# Side-chain changes in a minibinder against a *Mesorhizobium* universal stress protein

The target was a universal stress protein from an unclassified *Mesorhizobium*.

Target sequence: MSYKSIIVNLAVDASPMPIVKVGIELAERFGARLIGLAAADVPTLVATGDGMVYEGEIMQIQRTEIEKRLAELRAEFERLVPASIFSEWGQAVCSPTRFLSISARSADLIVTGSEKGENVFR

Starting binder sequence: GPFYKLELRPADDDEPPIEIIMKNPDVPIPGLPPGFARAFSVPIDNPLDLLAPDDDEPIPARYVDADGNVVDETVPRGAIKRLLARFLRRR

The predicted pose of the binder on its target:
């Protein structure tokens, strides 16, 4: 008998609580494993006009802040998820859409926040 | 690919909607519109109530039909739970 799996996809700029709570309820109801995912990329700064180039120092500061936020999300996920649920965690400093696409291949269901202003209907 | 999206819209405008993504089902789900509906949007005061016991209380739903038209109609709330069970029930 194989377990079903649920991804909860967490955004670095939002509270994880609403997404994780839905994932927990589904995992408890159906006996599924729960996988926490979080990712964010460092913005690529591009020279505009006469060749201005943004400094790598700014990118390193942003990377450090992202890594700190990912660690906070992991800690909150681990705090919220009951021990009775088999859970896993995955994080990356990369495009959240790309990380989810790769990770979702093995998942049966994904819970994620809807982006503000984006219409699910197109 | 063929994915089925369920959007849960909280009554509180300050709370962001929650999206649940599943593979498109092979088999019709009782109480949901037939055909190739790929996205549903339903209002729900508390997303955790999605899994509450019973009922077939009609709730508004908005979806896109196979021709790409936006359709508004009601569906039984229990049909949403049956949709989720389709993808998560252990065999």
């Amino acid at each position: 008998m194989s377990y079903k799996s649920i991804i909860v996809n967490l955004a670095v700029d939002a509270s994880p609580m609403p997404i994780v709570k839905v994932g927990i309820e589904l995992a408890e109801r159906f006996g599924a494993r729960l996988i926490g995912l979080a990712a964010a990329d460092v913005p690529t700064l591009v020279a505009t006009g006469d060749g201005m180039v943004y400094e790598g120092e700014i990118m390193q500061i942003q990377r450090t802040e992202i890594e700190k936020r990912l660690a906070e999300l992991r800690a909150e996920f681990e705090r919220l998820v009951p021990a009775s649920i088999f859970s896993e965690w995955g994080q990356a400093v990369c495009s959240p859409t790309r990380f989810l696409s790769i990770s979702a291949r093995s998942a049966d269901l994904i819970v994620t926040g809807s982006e503000k202003g984006e219409n699910v209907f197109r | 690919g063929p994915f089925y999206k369920l959007e849960l819209r909280p009554a509180d405008d300050d709370e962001p909607p929650i999206e649940i993504i599943m593979k498109n089902p092979d088999v019709p789900i009782p109480g949901l519109p037939p055909g190739f509906a790929r996205a549903f949007s339903v209002p729900i005061d508390n997303p955790l109530d999605l899994l509450a016991p019973d009922d077939d209380e009609p709730i508004p739903a908005r979806y896109v039909d196979a021709d790409g038209n936006v359709v508004d109609e009601t569906v039984p709330r229990g049909a949403i739970k049956r949709l989720l069970a389709r993808f998560l029930r252990r065999r």

All structures and binding outcomes were predicted by computation, not measured.

## I21V

The binder's Ile21, whose backbone hydrogen-bonded to that of target Ile110, was shortened to valine. The mutant was predicted to bind about as avidly as the starting design, which remained the current lead. The bond persisted, and binder Arg90 reached target Met1. This pairing of strands probably did not need the extra methyl group.

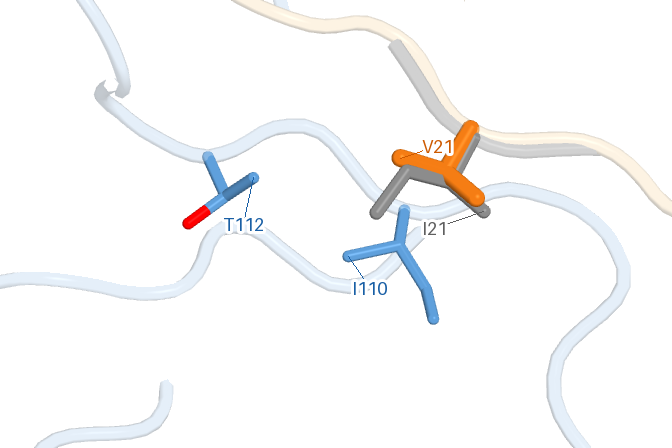
I21V beside target Ile110 and Thr112, with the old side chain in gray, the new one in orange and target residues in blue. Here and below, any dashes link polar atoms that lie close in one sampled model; the text follows the consensus of the predictions, so the two can differ.

## F40H

Phe40, on the binder's third strand, only grazed target Phe121 and was replaced by histidine. What followed was a severe impairment of predicted binding, and no reliable bound arrangement emerged. So slight a contact could hardly explain this; the more polar ring may have disturbed the binder's own packing.

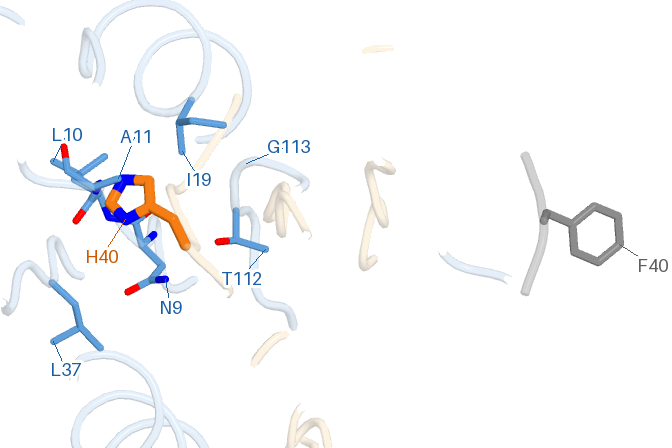
F40H superimposed on the earlier pose, with target residues including Asn9, Ile19 and Thr112.

## K5L and E7D

Lys5 and Glu7, on the binder's first strand, both lay against target Val120 and became leucine and aspartate. The modelled interface was far less stable than the current lead's. The binder could not be placed with confidence, and the loss of a positive charge could not be separated from the shortening of an acidic side chain.

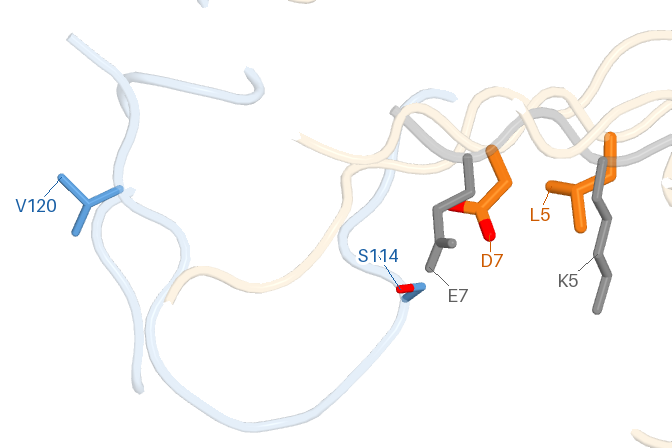
K5L and E7D near target Ser114 and Val120.

## E19R and S41H

Binder Glu19, paired through its backbone with target Thr112, became arginine, while binder Ser41, resting on target Phe121, became histidine. With both included, the binder was expected to fall far short of the current lead.

Both interactions survived, and Arg19 also packed against target Thr112 and Ser114 and formed a salt bridge with Glu118. Binder Glu7 and Lys23 gained hydrogen bonds to the target as well, so the contacts did not explain the decline.

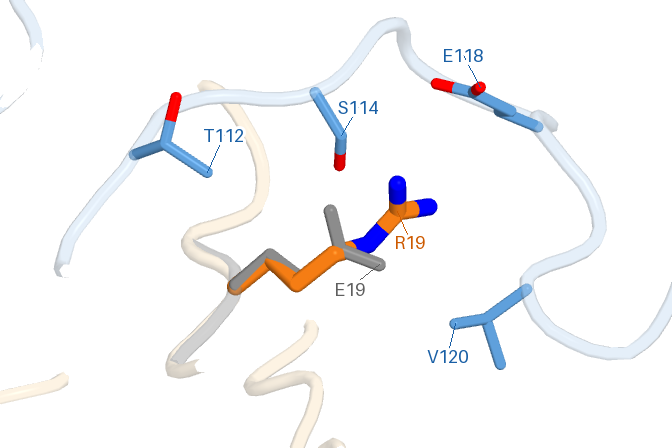
E19R among target Thr112, Ser114, Glu118 and Val120.

## L88Q

Leu88, on the binder's second helix, sat against target Ile6, Leu26, Phe30 and Leu109 and was changed to glutamine. The mutant was predicted to bind much as the current lead did, and was not kept. Gln88 retained only Phe30, but new contacts elsewhere may have compensated, including binder Phe87 on target Leu109 and a salt bridge from binder Arg90 to target Asp108.

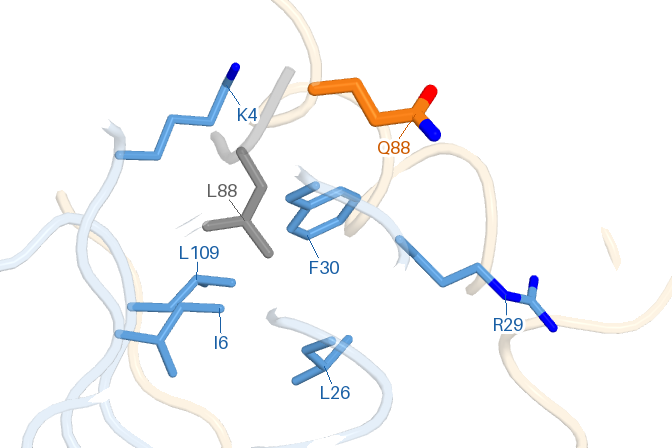
L88Q with target residues including Ile6, Leu26, Phe30 and Leu109.

## M22K and L51I

Lysine replaced binder Met22, which touched target Leu109, and isoleucine replaced binder Leu51, which touched target Glu25 and Leu26. The computed consequence for binding was a large impairment, with no dependable model of the complex. A charge beside a hydrophobic residue, a β-branched side chain in the binder's first helix, or both could have been responsible.

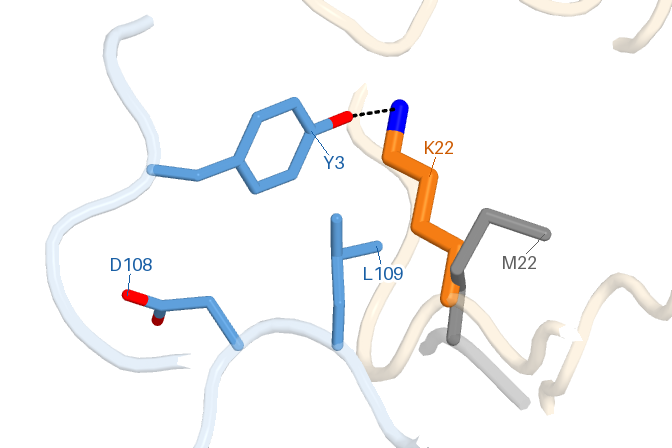
M22K near target Tyr3, Asp108 and Leu109.

## L48H

Leu48, on the binder's first helix, leaned on target Val22 and Glu25 and was exchanged for histidine. The predicted interface was about as stable as before, and the current lead stood. His48 hydrogen-bonded to Glu25 while binder Ile18 picked up Val22, suggesting a roughly even trade for the leucine's packing.

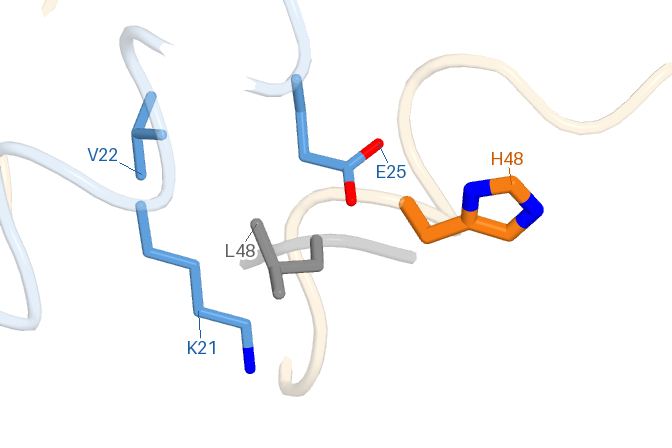
L48H beside target Lys21, Val22 and Glu25.

## M22W

Met22, the binder's second-strand residue lying against target Leu109, became tryptophan. Carrying this change, the binder was expected to underperform the current lead. Trp22 lost Leu109 and merely brushed target Asp108, perhaps because a rigid, bulky ring could not fit where the flexible methionine had.

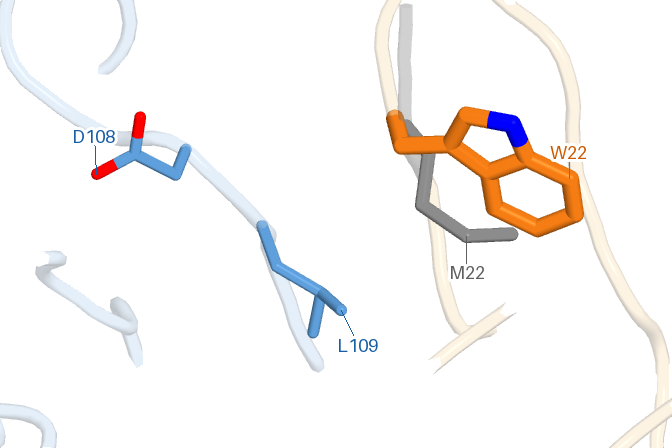
M22W beside target Asp108 and Leu109.

## Y4F

Tyr4, on the binder's first strand, had no consistent contact with the target and became phenylalanine. The mutant was predicted to bind more avidly and became the current lead. Phe4 made no lasting contact either, and binder Met22 lost its packing with target Leu109. The contacts thus offered no explanation, although removing the hydroxyl may have suited the binder's own fold.

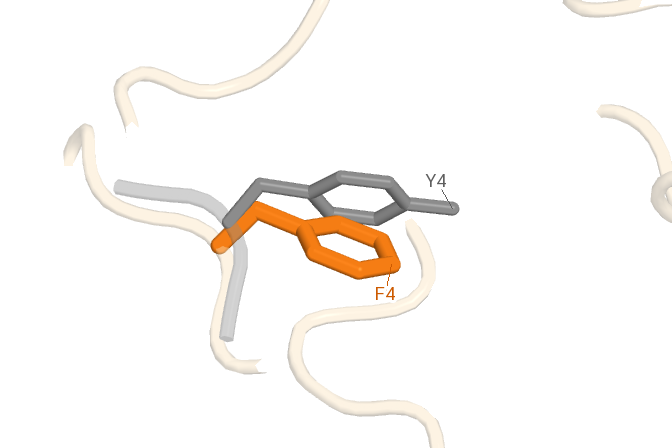
Y4F, with no target residue near enough to be drawn.

## V27E and L48A

Val27, in a binder loop without persistent target contacts, became glutamate, and binder Leu48, then resting on target Glu25, became alanine. Predicted binding was enhanced, and both changes were carried forward.

Glu27 remained unengaged and Ala48 scarcely reached Glu25. However, binder Pro47 now met Glu25 and binder Ile20 met target Val22, although binder Ala39 left target Phe121. The smaller side chain may have allowed a closer approach, but this design alone could not apportion the credit.

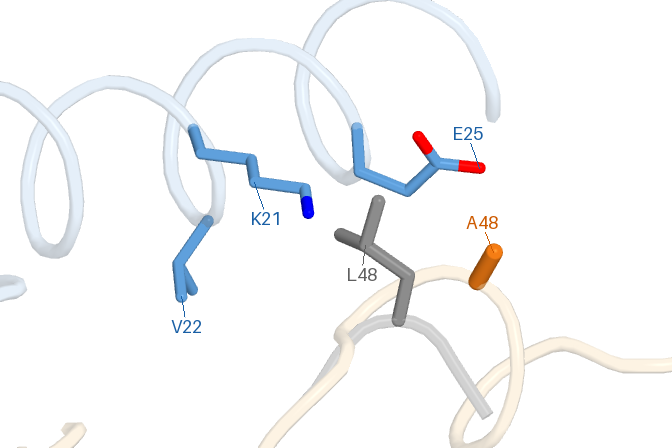
L48A beside target Lys21, Val22 and Glu25.

## F40M

Binder Phe40, still in marginal contact with target Phe121, was changed to methionine. The modelled interface was more stable, and this design became the current lead. Met40 touched Phe121 just as lightly, but neighbouring Ala39 regained its packing there. Given the histidine result, the position seemed to prefer a nonpolar side chain, with methionine's flexibility perhaps helping the strand settle.

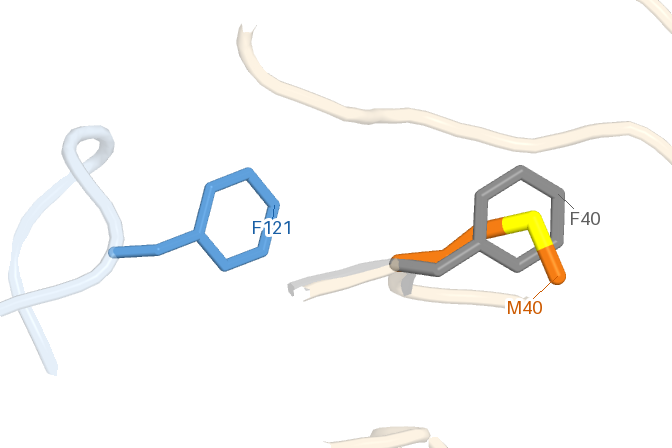
F40M near target Phe121.

## E19H

Histidine replaced binder Glu19, which shared a backbone hydrogen bond with target Thr112 and lay against Ser114. With this change present, the binder was expected to trail the current lead by a wide margin.

His19 kept both contacts and added packing on Thr112, but binder Ile20 lost target Val22, and binder Pro47 lost target Lys21 and Glu25. The ring may have shifted the binder away from the target helix, or the negative charge may have mattered near target Arg122.

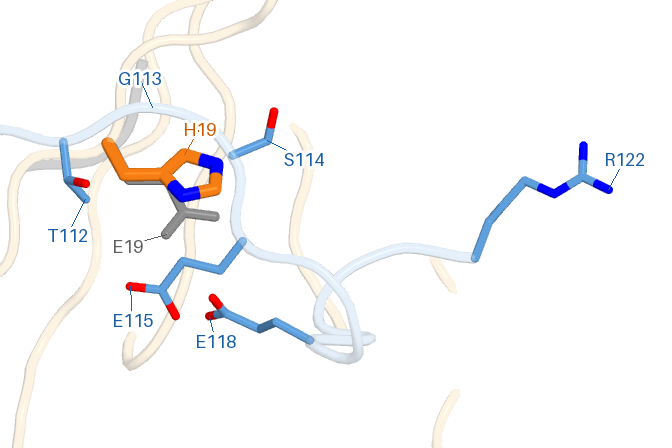
E19H with target residues including Thr112, Ser114, Glu118 and Arg122.

## E19A and R90L

Binder Glu19, beside target Thr112 and Ser114, became alanine, and Arg90, a binder loop residue lying on target Met1 and Tyr3, became leucine. The mutant was predicted to bind less avidly than the current lead. Ala19 kept only the backbone bond, and Leu90 had no stable hold on the target. Either loss of packing could have contributed.

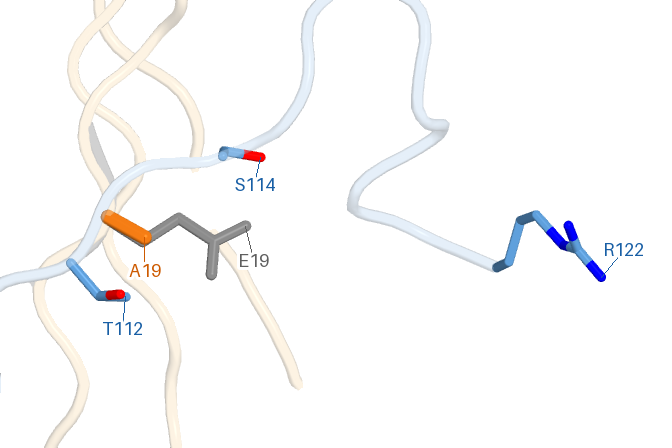
E19A near target Thr112, Ser114 and Arg122.

## S41Y and A48N

Tyrosine replaced binder Ser41, against target Phe121, and asparagine replaced binder Ala48, at the edge of target Glu25. A steep fall in predicted binding followed, and no convincing bound position was found. Both changes enlarged small interface residues, so crowding at either site was plausible.

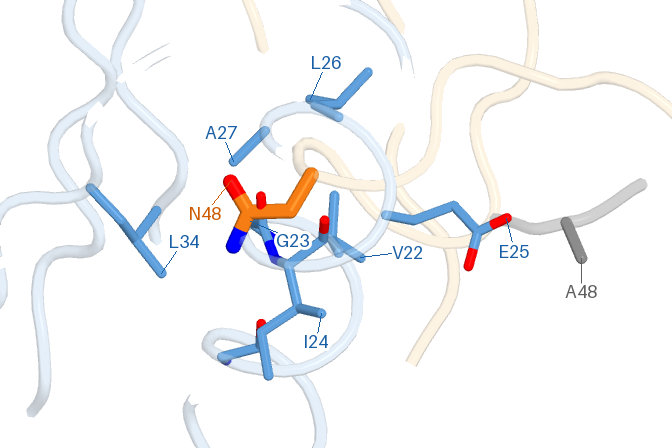
A48N superimposed on the earlier pose, with target residues including Val22, Glu25 and Leu26.

## A85L and R90E

Binder Ala85, against target Phe30, became leucine, and binder Arg90, against target Met1 and Tyr3, became glutamate. The computed interface was much less stable than the current lead's.

Leu85 still met Phe30, but Glu90 disengaged. Binder Leu51 took the place of Leu84 among the partners of Phe30, binder Met22 regained target Leu109, and binder Ile20 lost target Val22. The added bulk, the charge reversal or both may have forced a poorer fit.

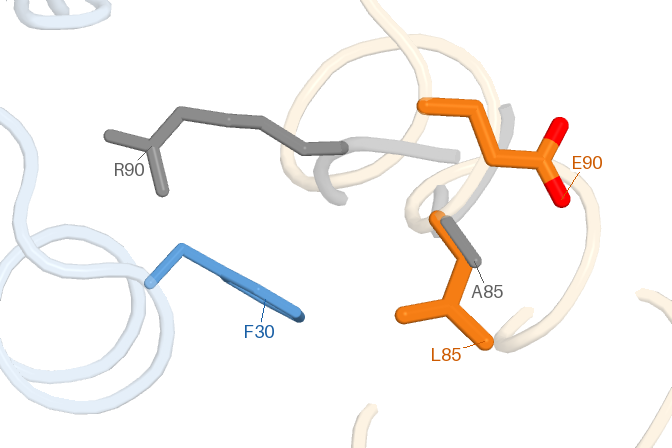
A85L and R90E with target Phe30, the earlier binder superimposed on the new pose.

## A48L

Binder Ala48, only just in reach of target Glu25, was returned to leucine. With leucine restored, the binder was expected to underperform the current lead, so alanine stayed.

Leu48 packed against target Lys21 and Val22, but binder Ile18 and Ile20 lost Val22 and binder Pro47 lost Lys21. This reversal isolated the benefit of alanine and suggested that the larger side chain made its contacts at its neighbours' expense.

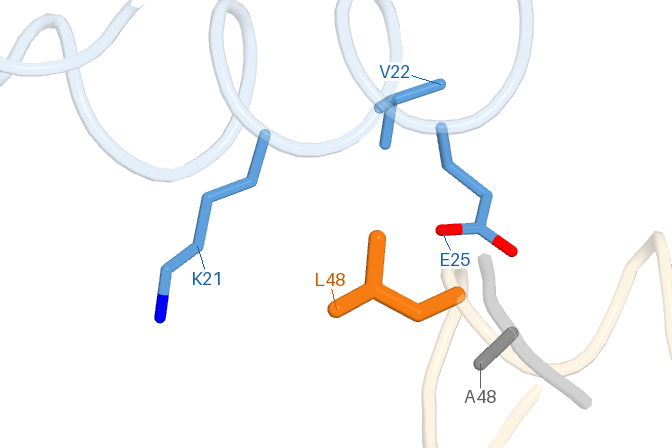
A48L beside target Lys21, Val22 and Glu25.

## Y4F, V27E, F40M and L48A together

The best design combined these four changes and was predicted to bind far better than the starting design, through a confidently modelled interface.

Final binder sequence: GPFFKLELRPADDDEPPIEIIMKNPDEPIPGLPPGFARAMSVPIDNPADLLAPDDDEPIPARYVDADGNVVDETVPRGAIKRLLARFLRRR

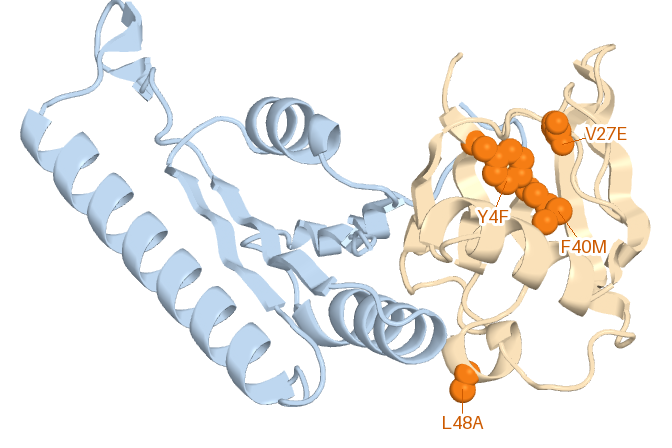
The final complex, with the target in pale blue, the binder in pale orange and the side chains changed by Y4F, V27E, F40M and L48A as orange spheres.

The predictions favored a binder that paired with the target's strand and adjoining loop, with backbone hydrogen bonds from binder Pro17, Glu19 and Ile21 to target Ser114, Thr112 and Ile110. Nonpolar side chains flanked this pairing. Binder Ile18 and Ile20 covered target Pro18, Ile19, Val22 and Leu109, while binder Pro47, Leu51, Leu84, Ala85 and Leu88 lined the target helix from Lys21 to Phe30. Binder Ala39, Ser41, Arg62 and Val64 surrounded target Phe121.

In the binder, single changes supported a small alanine at position 48, a flexible, nonpolar methionine at 40, phenylalanine at 4 and glutamate at 19. Valine at 21 and glutamine at 88 were tolerated, and Glu27 was never tested alone. The predictions disfavored histidine at 19 or 40, tryptophan at 22 and leucine at 48. Less certainly, because the changes came in pairs, they favored keeping Ser41 and Ala85 small and retaining Lys5, Glu7, Leu51 and Arg90. Extra contacts at one residue were a poor guide to predicted binding, particularly when packing was lost elsewhere.